# Designing a helical minibinder for a DUF4325 domain

How can a small protein cover exposed aromatic and aliphatic side chains while accommodating the charges scattered around them? That was the problem posed by a largely helical site on a DUF4325 domain-containing protein from Cyanophyceae.

Target sequence: MNVNVLTSSPAKSSDNNSIAIVIQEAIGKSRGLWEHEGQKIYDLMAPAFKSGKKVILSFEGLENITWSFVTKSVGQLYQWFPEEEIEAKLTLADIPPDQVEFIEEVVETKKAYLQDPEQFKKPMSDEELERLRQKNPGNPWLEMAGIFKDDPLFDDMLAYIEEYRRELDAELEEYDRQLDAEAEGK

Starting binder, 67 residues: SREEALQKVRDYFNSVADQVDDPLDKKIIYKIRQQTVDTANEKGMDAKEIEIYLEFVKKPAEKILAQ

Computed backbone of the complex, before any changes:
């Protein structure tokens, strides 16, 4: 990731050439930031970029940082603005050191998707799915992917479908026997 | 037909992926698409069974999309 990342807080002030956005203050909470909150942050940054201003986006005080928040806030910029403009104008500040690699991974994933969306249509391996499930227990799509392996309700549903098939086959065989008996009993 | 029913499965999950913005979530949805089709084939489901199965698998996906 080629965006400027600062792990300590510069003085955050807005002027004619830059704005500072503190996520916690702009959103009003330090946790439970998802796609909707990410869009709100994007909506603050985009006008500044359109008017030629620099943006300092501060992660100060956030208790957790989600994929969907980062994708929809920072990642979305790459959809609408040239990469070179973003790299020159955006600074990500106050990211906890143990979260920097995560944020970089999310942004680079969005950039890779925009460059080649077809690559992302190839299903991930079972090994990669399991790695992601273990590292991200709160992601609902990963939880859904788990139903195919270890959900008793899914197994019950499959058994129900098999019972439906057996009942239909028995009905069709009985009907065929009735037709055969009628033809033979002429 | 069985192929038409499988295509309904693929079309549904392609539509789900189109409604989701996060590229990694999209890739997980494509994996779910693969898992759904693979299970239908492994169980030898016919067209009617695949349609019933799809309605069941839609439920958790629709719940996630509604959030």
């Amino acid at each position: 990731m080629n965006v400027n990342v600062l792990t300590s807080s510069p003085a955050k002030s807005s002027d004619n050439n830059s704005i500072a956005i503190v996520i916690q203050e702009a959103i009003g909470k330090s946790r439970g930031l998802w796609e909707h909150e990410g869009q709100k942050i994007y909506d603050l940054m985009a006008p500044a970029f359109k008017s030629g201003k620099k943006v300092i986006l501060s992660f100060e005080g956030l208790e957790n940082i989600t994929w969907s928040f980062v994708t929809k806030s920072v990642g979305q910029l790459y959809q609408w603005f040239p990469e070179e403009e973003i790299e020159a104008k955006l600074t990500l500040a106050d990211i906890p050191p143990d979260q920097v690699e995560f944020i970089e991974e999310v942004v680079e994933t969005k950039k890779a998707y925009l460059q080649d969306p077809e690559q992302f249509k190839k299903p991930m391996s079972d090994e990669e799915l399991e790695r992601l499930r273990q590292k991200n227990p709160g992601n609902p799509w990963l939880e859904m992917a788990g139903i195919f392996k270890d959900d008793p309700l899914f197994d019950d549903m499959l058994a129900y479908i098999e019972e439906y098939r057996r009942e239909l086959d028995a009905e069709l065989e009985e009907y065929d026997r009735q037709l055969d008996a009628e033809a033979e009993g002429k | 037909s069985r192929e038409e029913a499988l295509q309904k499965v693929r079309d549904y999950f392609n539509s789900v992926a189109d409604q989701v913005d996060d590229p990694l979530d999209k890739k997980i949805i494509y994996k779910i698409r693969q898992q759904t089709v693979d299970t239908a084939n492994e169980k030898g489901m016919d067209a009617k069974e695949i349609e019933i199965y799809l309605e069941f698998v839609k439920k958790p996906a629709e719940k996630i999309l509604a959030q």

All structures and binding effects described here were computed, not measured. Edit codes always refer to the binder, and the starting design was the first lead.

## Round 1: P23G, Y30V, K31V

Together, P23G, Y30V and K31V, all in helix 2, scored below the current lead and were dropped. Gly23 lost proline's packing against the target's Lys110, Tyr113 and Phe120. Val30 traded target Phe120 and Lys121 for Pro123, while Val31 could not keep lysine's salt bridge to target Asp126 or its hydrogen bond to the Met124 backbone. The binder also shifted, and no single edit could be blamed.

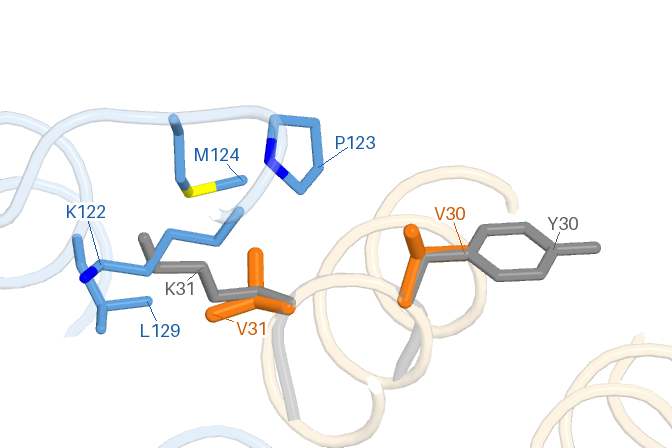
K31V and Y30V near target Pro123, Met124 and Leu129, with the old binder overlaid on the new pose (old side chains gray, new orange, target residues blue). Here and below, any dashes link polar atoms that lie close in one sampled model; the text counts only contacts that most of the models share.

## Round 2: D21N, L65F

The pair D21N and L65F scored level with the current lead and was not kept. In the binder's first loop, Asp21 had formed a salt bridge with target Lys72 while lying near the like-charged Glu35; neutral asparagine removed both attraction and repulsion. In helix 3, Phe65 met target Trp141 as leucine had.

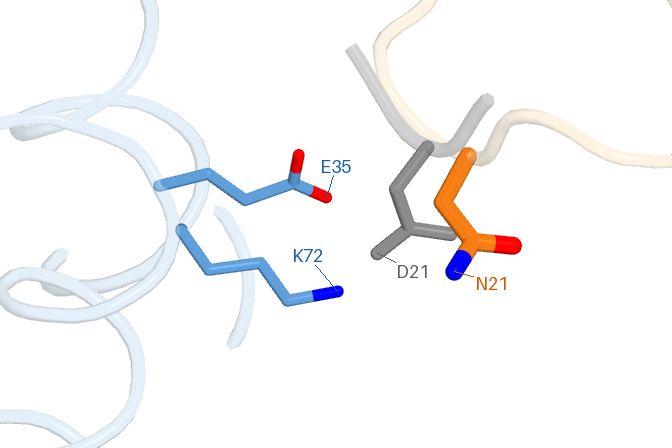
D21N beside target Glu35 and Lys72.

## Round 3: P60A

P60A left predicted binding essentially unchanged and was set aside. Alanine rested against target Met144 just as proline had, suggesting that this helix 3 contact did not need the ring.

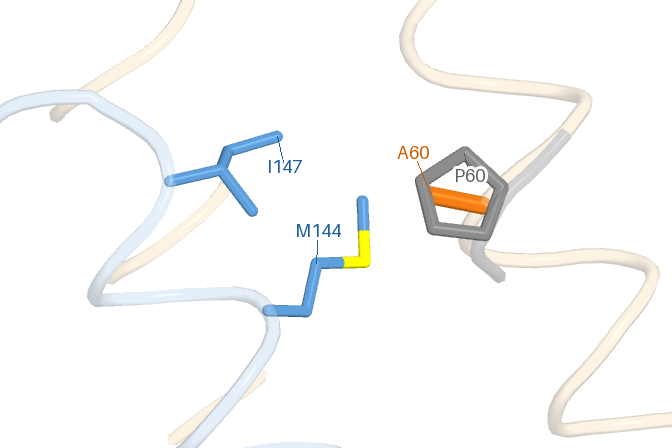
P60A with target Met144 and Ile147.

## Round 4: D25Q, Q35S

Combining D25Q and Q35S was computed to be neutral, so the lead stood. These helix 2 positions lost their hydrogen bonds to target Asn139 and the Ala145 backbone, respectively, but still touched Trp141 and Phe148. Neither bond appeared essential, perhaps because water can satisfy such polar groups.

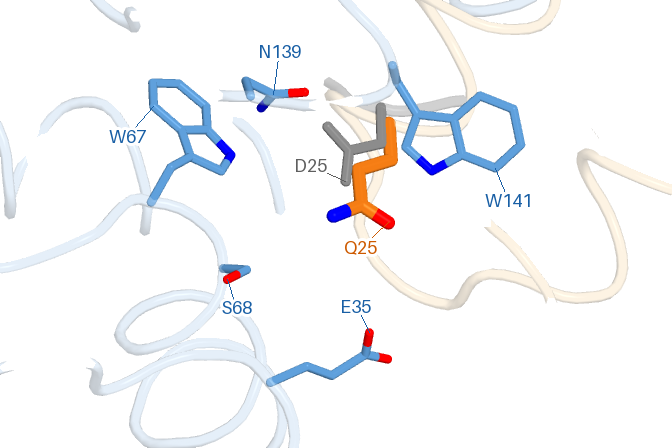
D25Q among target Glu35, Trp67, Ser68, Asn139 and Trp141.

## Round 5: Y30E

Y30E scored about even with the current lead and was not adopted. Tyrosine had lain against target Phe120 and Lys121, whereas glutamate found no lasting partner. The aromatic contact seemed dispensable.

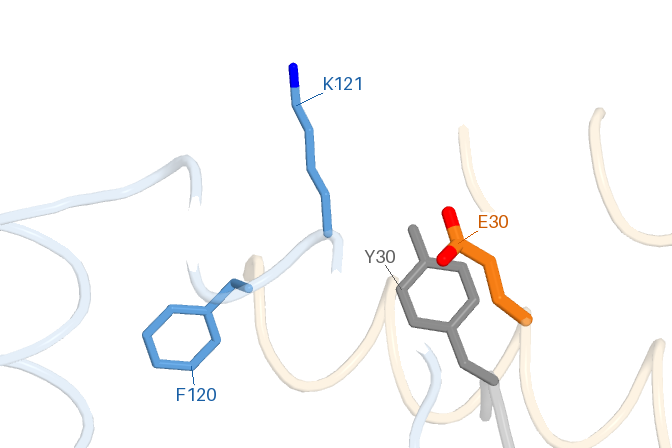
Y30E near target Phe120 and Lys121.

## Round 6: E49D

Predicted binding hardly moved with E49D, and the lead was retained. The shorter acid in helix 3 gave up packing against target Ile161 and Arg165 but preserved the salt bridge to that arginine, which the binder's Asp46 now also engaged.

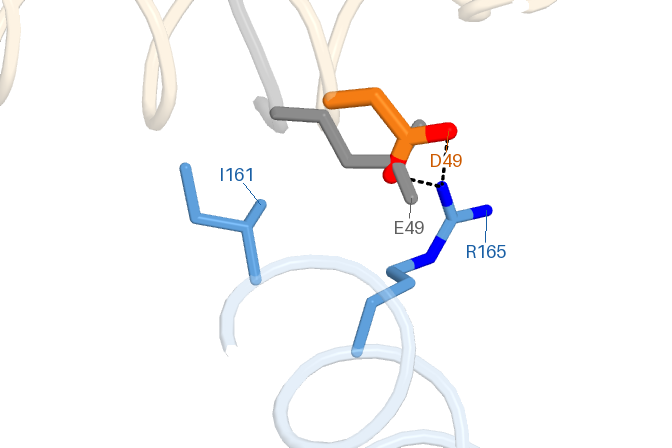
E49D with target Ile161 and Arg165.

## Round 7: K8E

K8E was predicted to boost binding and became the current lead. Neither side chain at this helix 1 position made steady contact with the target, so contacts did not explain the gain. Longer-range electrostatics or an effect on the binder's own fold were possibilities.

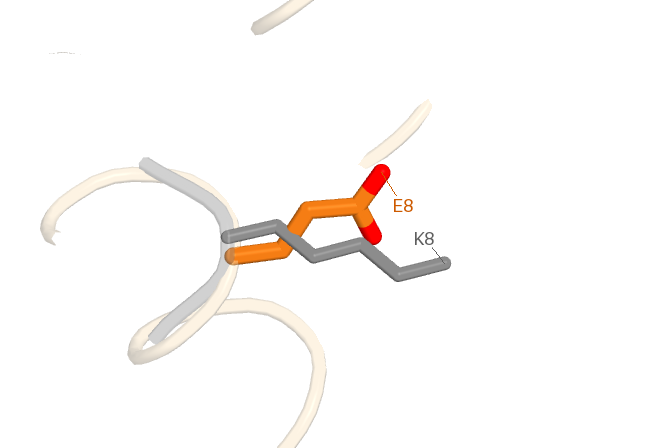
K8E, with no target residue close enough to draw.

## Round 8: E49K

E49K scored on a par with the current lead and went no further. Reversing the charge exchanged the salt bridge with target Arg165 for one with Glu162, and packing moved to Leu158 and Glu162. With partners of both signs nearby, this position apparently accepted either charge.

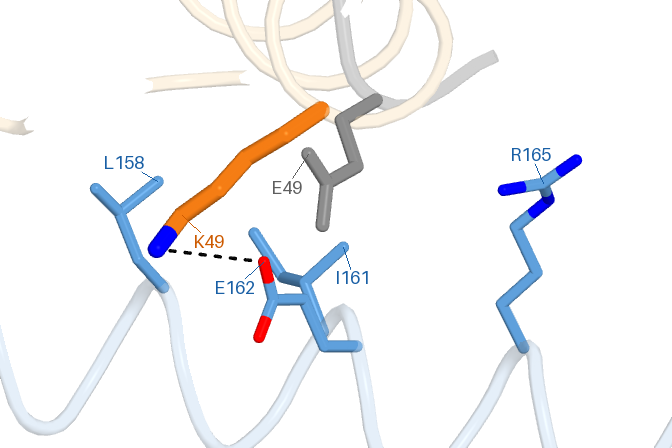
E49K among target Leu158, Ile161, Glu162 and Arg165.

## Round 9: K27L

On its own, K27L was computed to be unfavorable and was discarded. Lysine in helix 2 had spanned target Phe120 and Met124, but leucine reached only Phe120. Lysine's long hydrocarbon stem probably suited this surface better than a shorter, branched group.

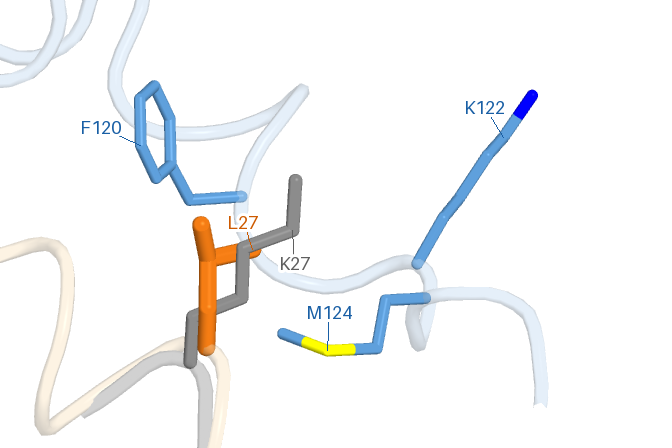
K27L beside target Phe120, Lys122 and Met124.

## Round 10: I28K, P60R

Introducing I28K with P60R was predicted to diminish binding, and the lead stayed. Ile28 in helix 2 had nestled against the target's Trp67, Trp141 and Leu142. Lysine lost Trp67, added Met124 and Asn139, and brought a charge into largely nonpolar surroundings. Arg60 still touched target Met144. Partly burying either charge could have been costly.

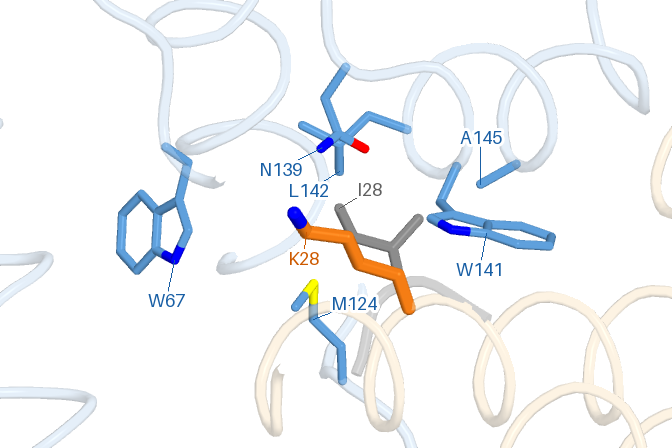
I28K amid target Trp67, Met124, Asn139, Trp141, Leu142 and Ala145.

## Round 11: S15E, D21N

S15E together with D21N scored above the current lead, and both were carried forward. Position 15 in helix 1 had no steady target contact before or after. Asn21 only grazed target Glu35 and Lys72, again shedding a repulsion along with a salt bridge. This round alone could not apportion the credit.

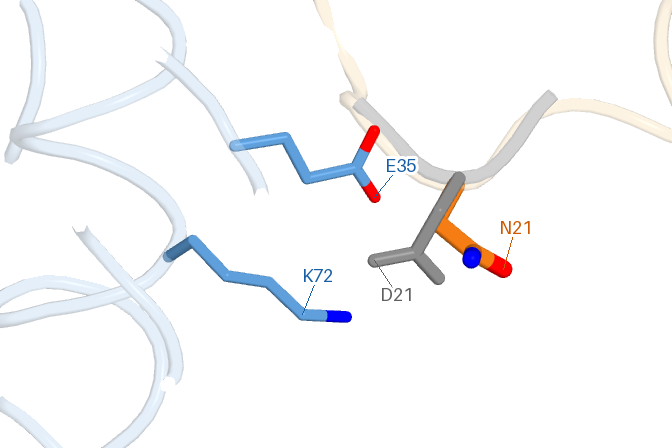
D21N near target Glu35 and Lys72.

## Round 12: Q34W, Y53V, A61W

The trio Q34W, Y53V and A61W was computed to be unfavorable and was rejected. The tryptophans found no new partners: position 34 stayed on target Pro123, and position 61 on Trp141 and Met144. In helix 3, Val53 kept only target Met157, losing tyrosine's contacts with Phe154 and Ile161. Added bulk or valine's poor helix propensity might have contributed.

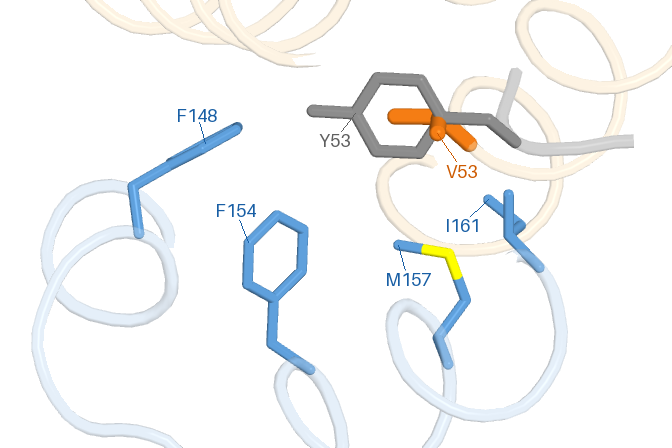
Y53V with target Phe148, Phe154, Met157 and Ile161.

## Round 13: N21D

The reversal N21D scored below the current lead, so asparagine remained. Aspartate recovered the salt bridge to target Lys72 and also its proximity to Glu35. This isolated edit suggested that repulsion outweighed attraction in this background, although round 2 had shown no net gain from asparagine alongside L65F.

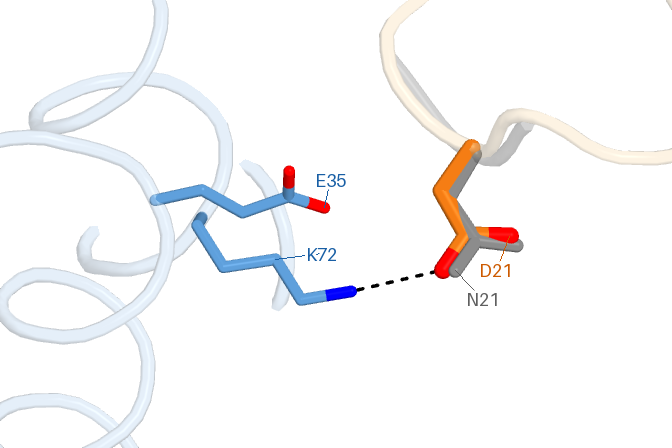
N21D beside target Glu35 and Lys72.

## Round 14: L24F, I32D

L24F with I32D, both in helix 2, was predicted to diminish binding sharply and was abandoned. Phe24 kept leucine's target partners, Trp67 and Leu132. Asp32 retained target Ala145 but lost Met144 and Phe148, and the binder's Asp22 lost its hydrogen bonds to target Trp67 and Thr71. A carboxylate on a hydrophobic patch was the likelier cause, though it was not tested alone.

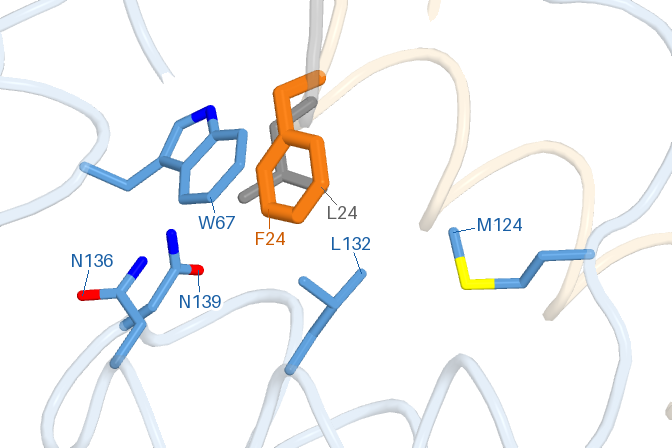
L24F among target Trp67, Met124, Leu132, Asn136 and Asn139.

## Round 15: N14D, N21D, Y53L

The combination of N14D, N21D and Y53L was computed to be favorable and became the current lead. Position 14 in helix 1 remained without steady target contact, and Asp21 regained its mixed charge environment. Leu53 only brushed target Phe154 and Met157, while the binder's Phe56 and Val57 picked up target Leu153 and Phe148, respectively. Leucine, more helix-friendly than valine, may have allowed useful repacking, but no edit was isolated. Notably, the set succeeded while including an edit that had been unfavorable alone.

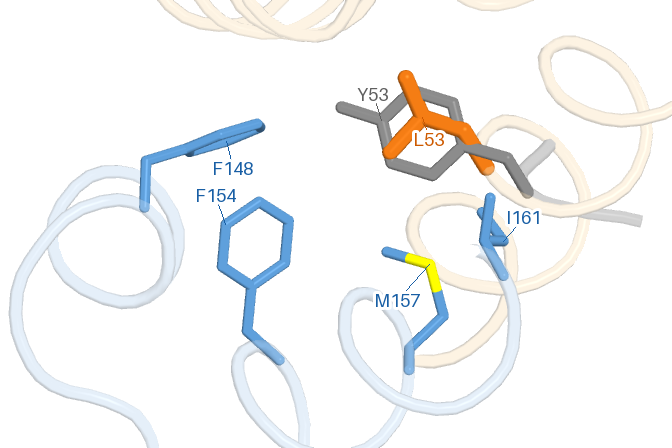
Y53L with target Phe148, Phe154, Met157 and Ile161.

## The resulting design

The round 15 design was the best overall, scoring far above the start with a confidently predicted interface. Its net edits were K8E, N14D, S15E and Y53L.

Final sequence: SREEALQEVRDYFDEVADQVDDPLDKKIIYKIRQQTVDTANEKGMDAKEIEILLEFVKKPAEKILAQ

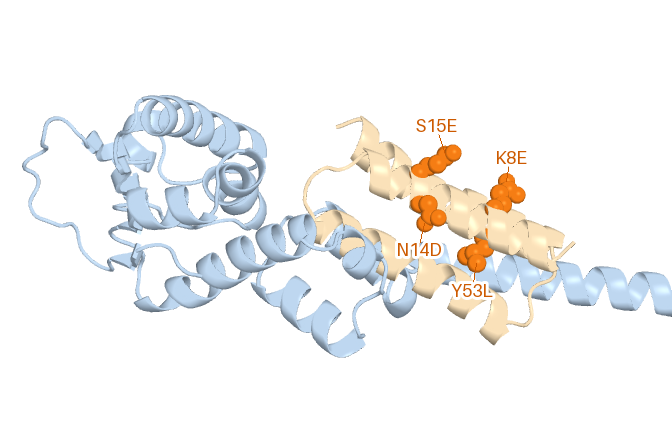
The whole final complex, target pale blue and binder pale orange, with side chains that differ from the start as orange spheres.

## What the predictions favor

The predictions favored a nonpolar core on helix 2: binder Leu24, Ile28 and Ile32 against target Trp67, Trp141, Leu142, Met144 and Phe148. Helix 3 extended it, with Phe56 on target Phe154 and Met157, and Ala61 and Ile64 on Trp141 and Met144. Variants that put charge at binder position 28 or 32 fared worse, albeit with accompanying edits.

Around that core, a long lysine was preferred to leucine at binder position 27. Pro23 and Lys31, with its bridge to target Asp126, seemed worth preserving, though they were changed only in combination. Binder positions 25, 30, 35 and 49 tolerated polar substitutions, and position 60 accepted alanine.

All three improving rounds added an acid to helix 1, away from direct contact. At binder position 21, asparagine beat aspartate in the only isolated comparison, although the best design carried aspartate. Leucine at 53 belonged to a favorable set, whereas valine there, with tryptophans at 34 and 61, was a combination the predictions advised against.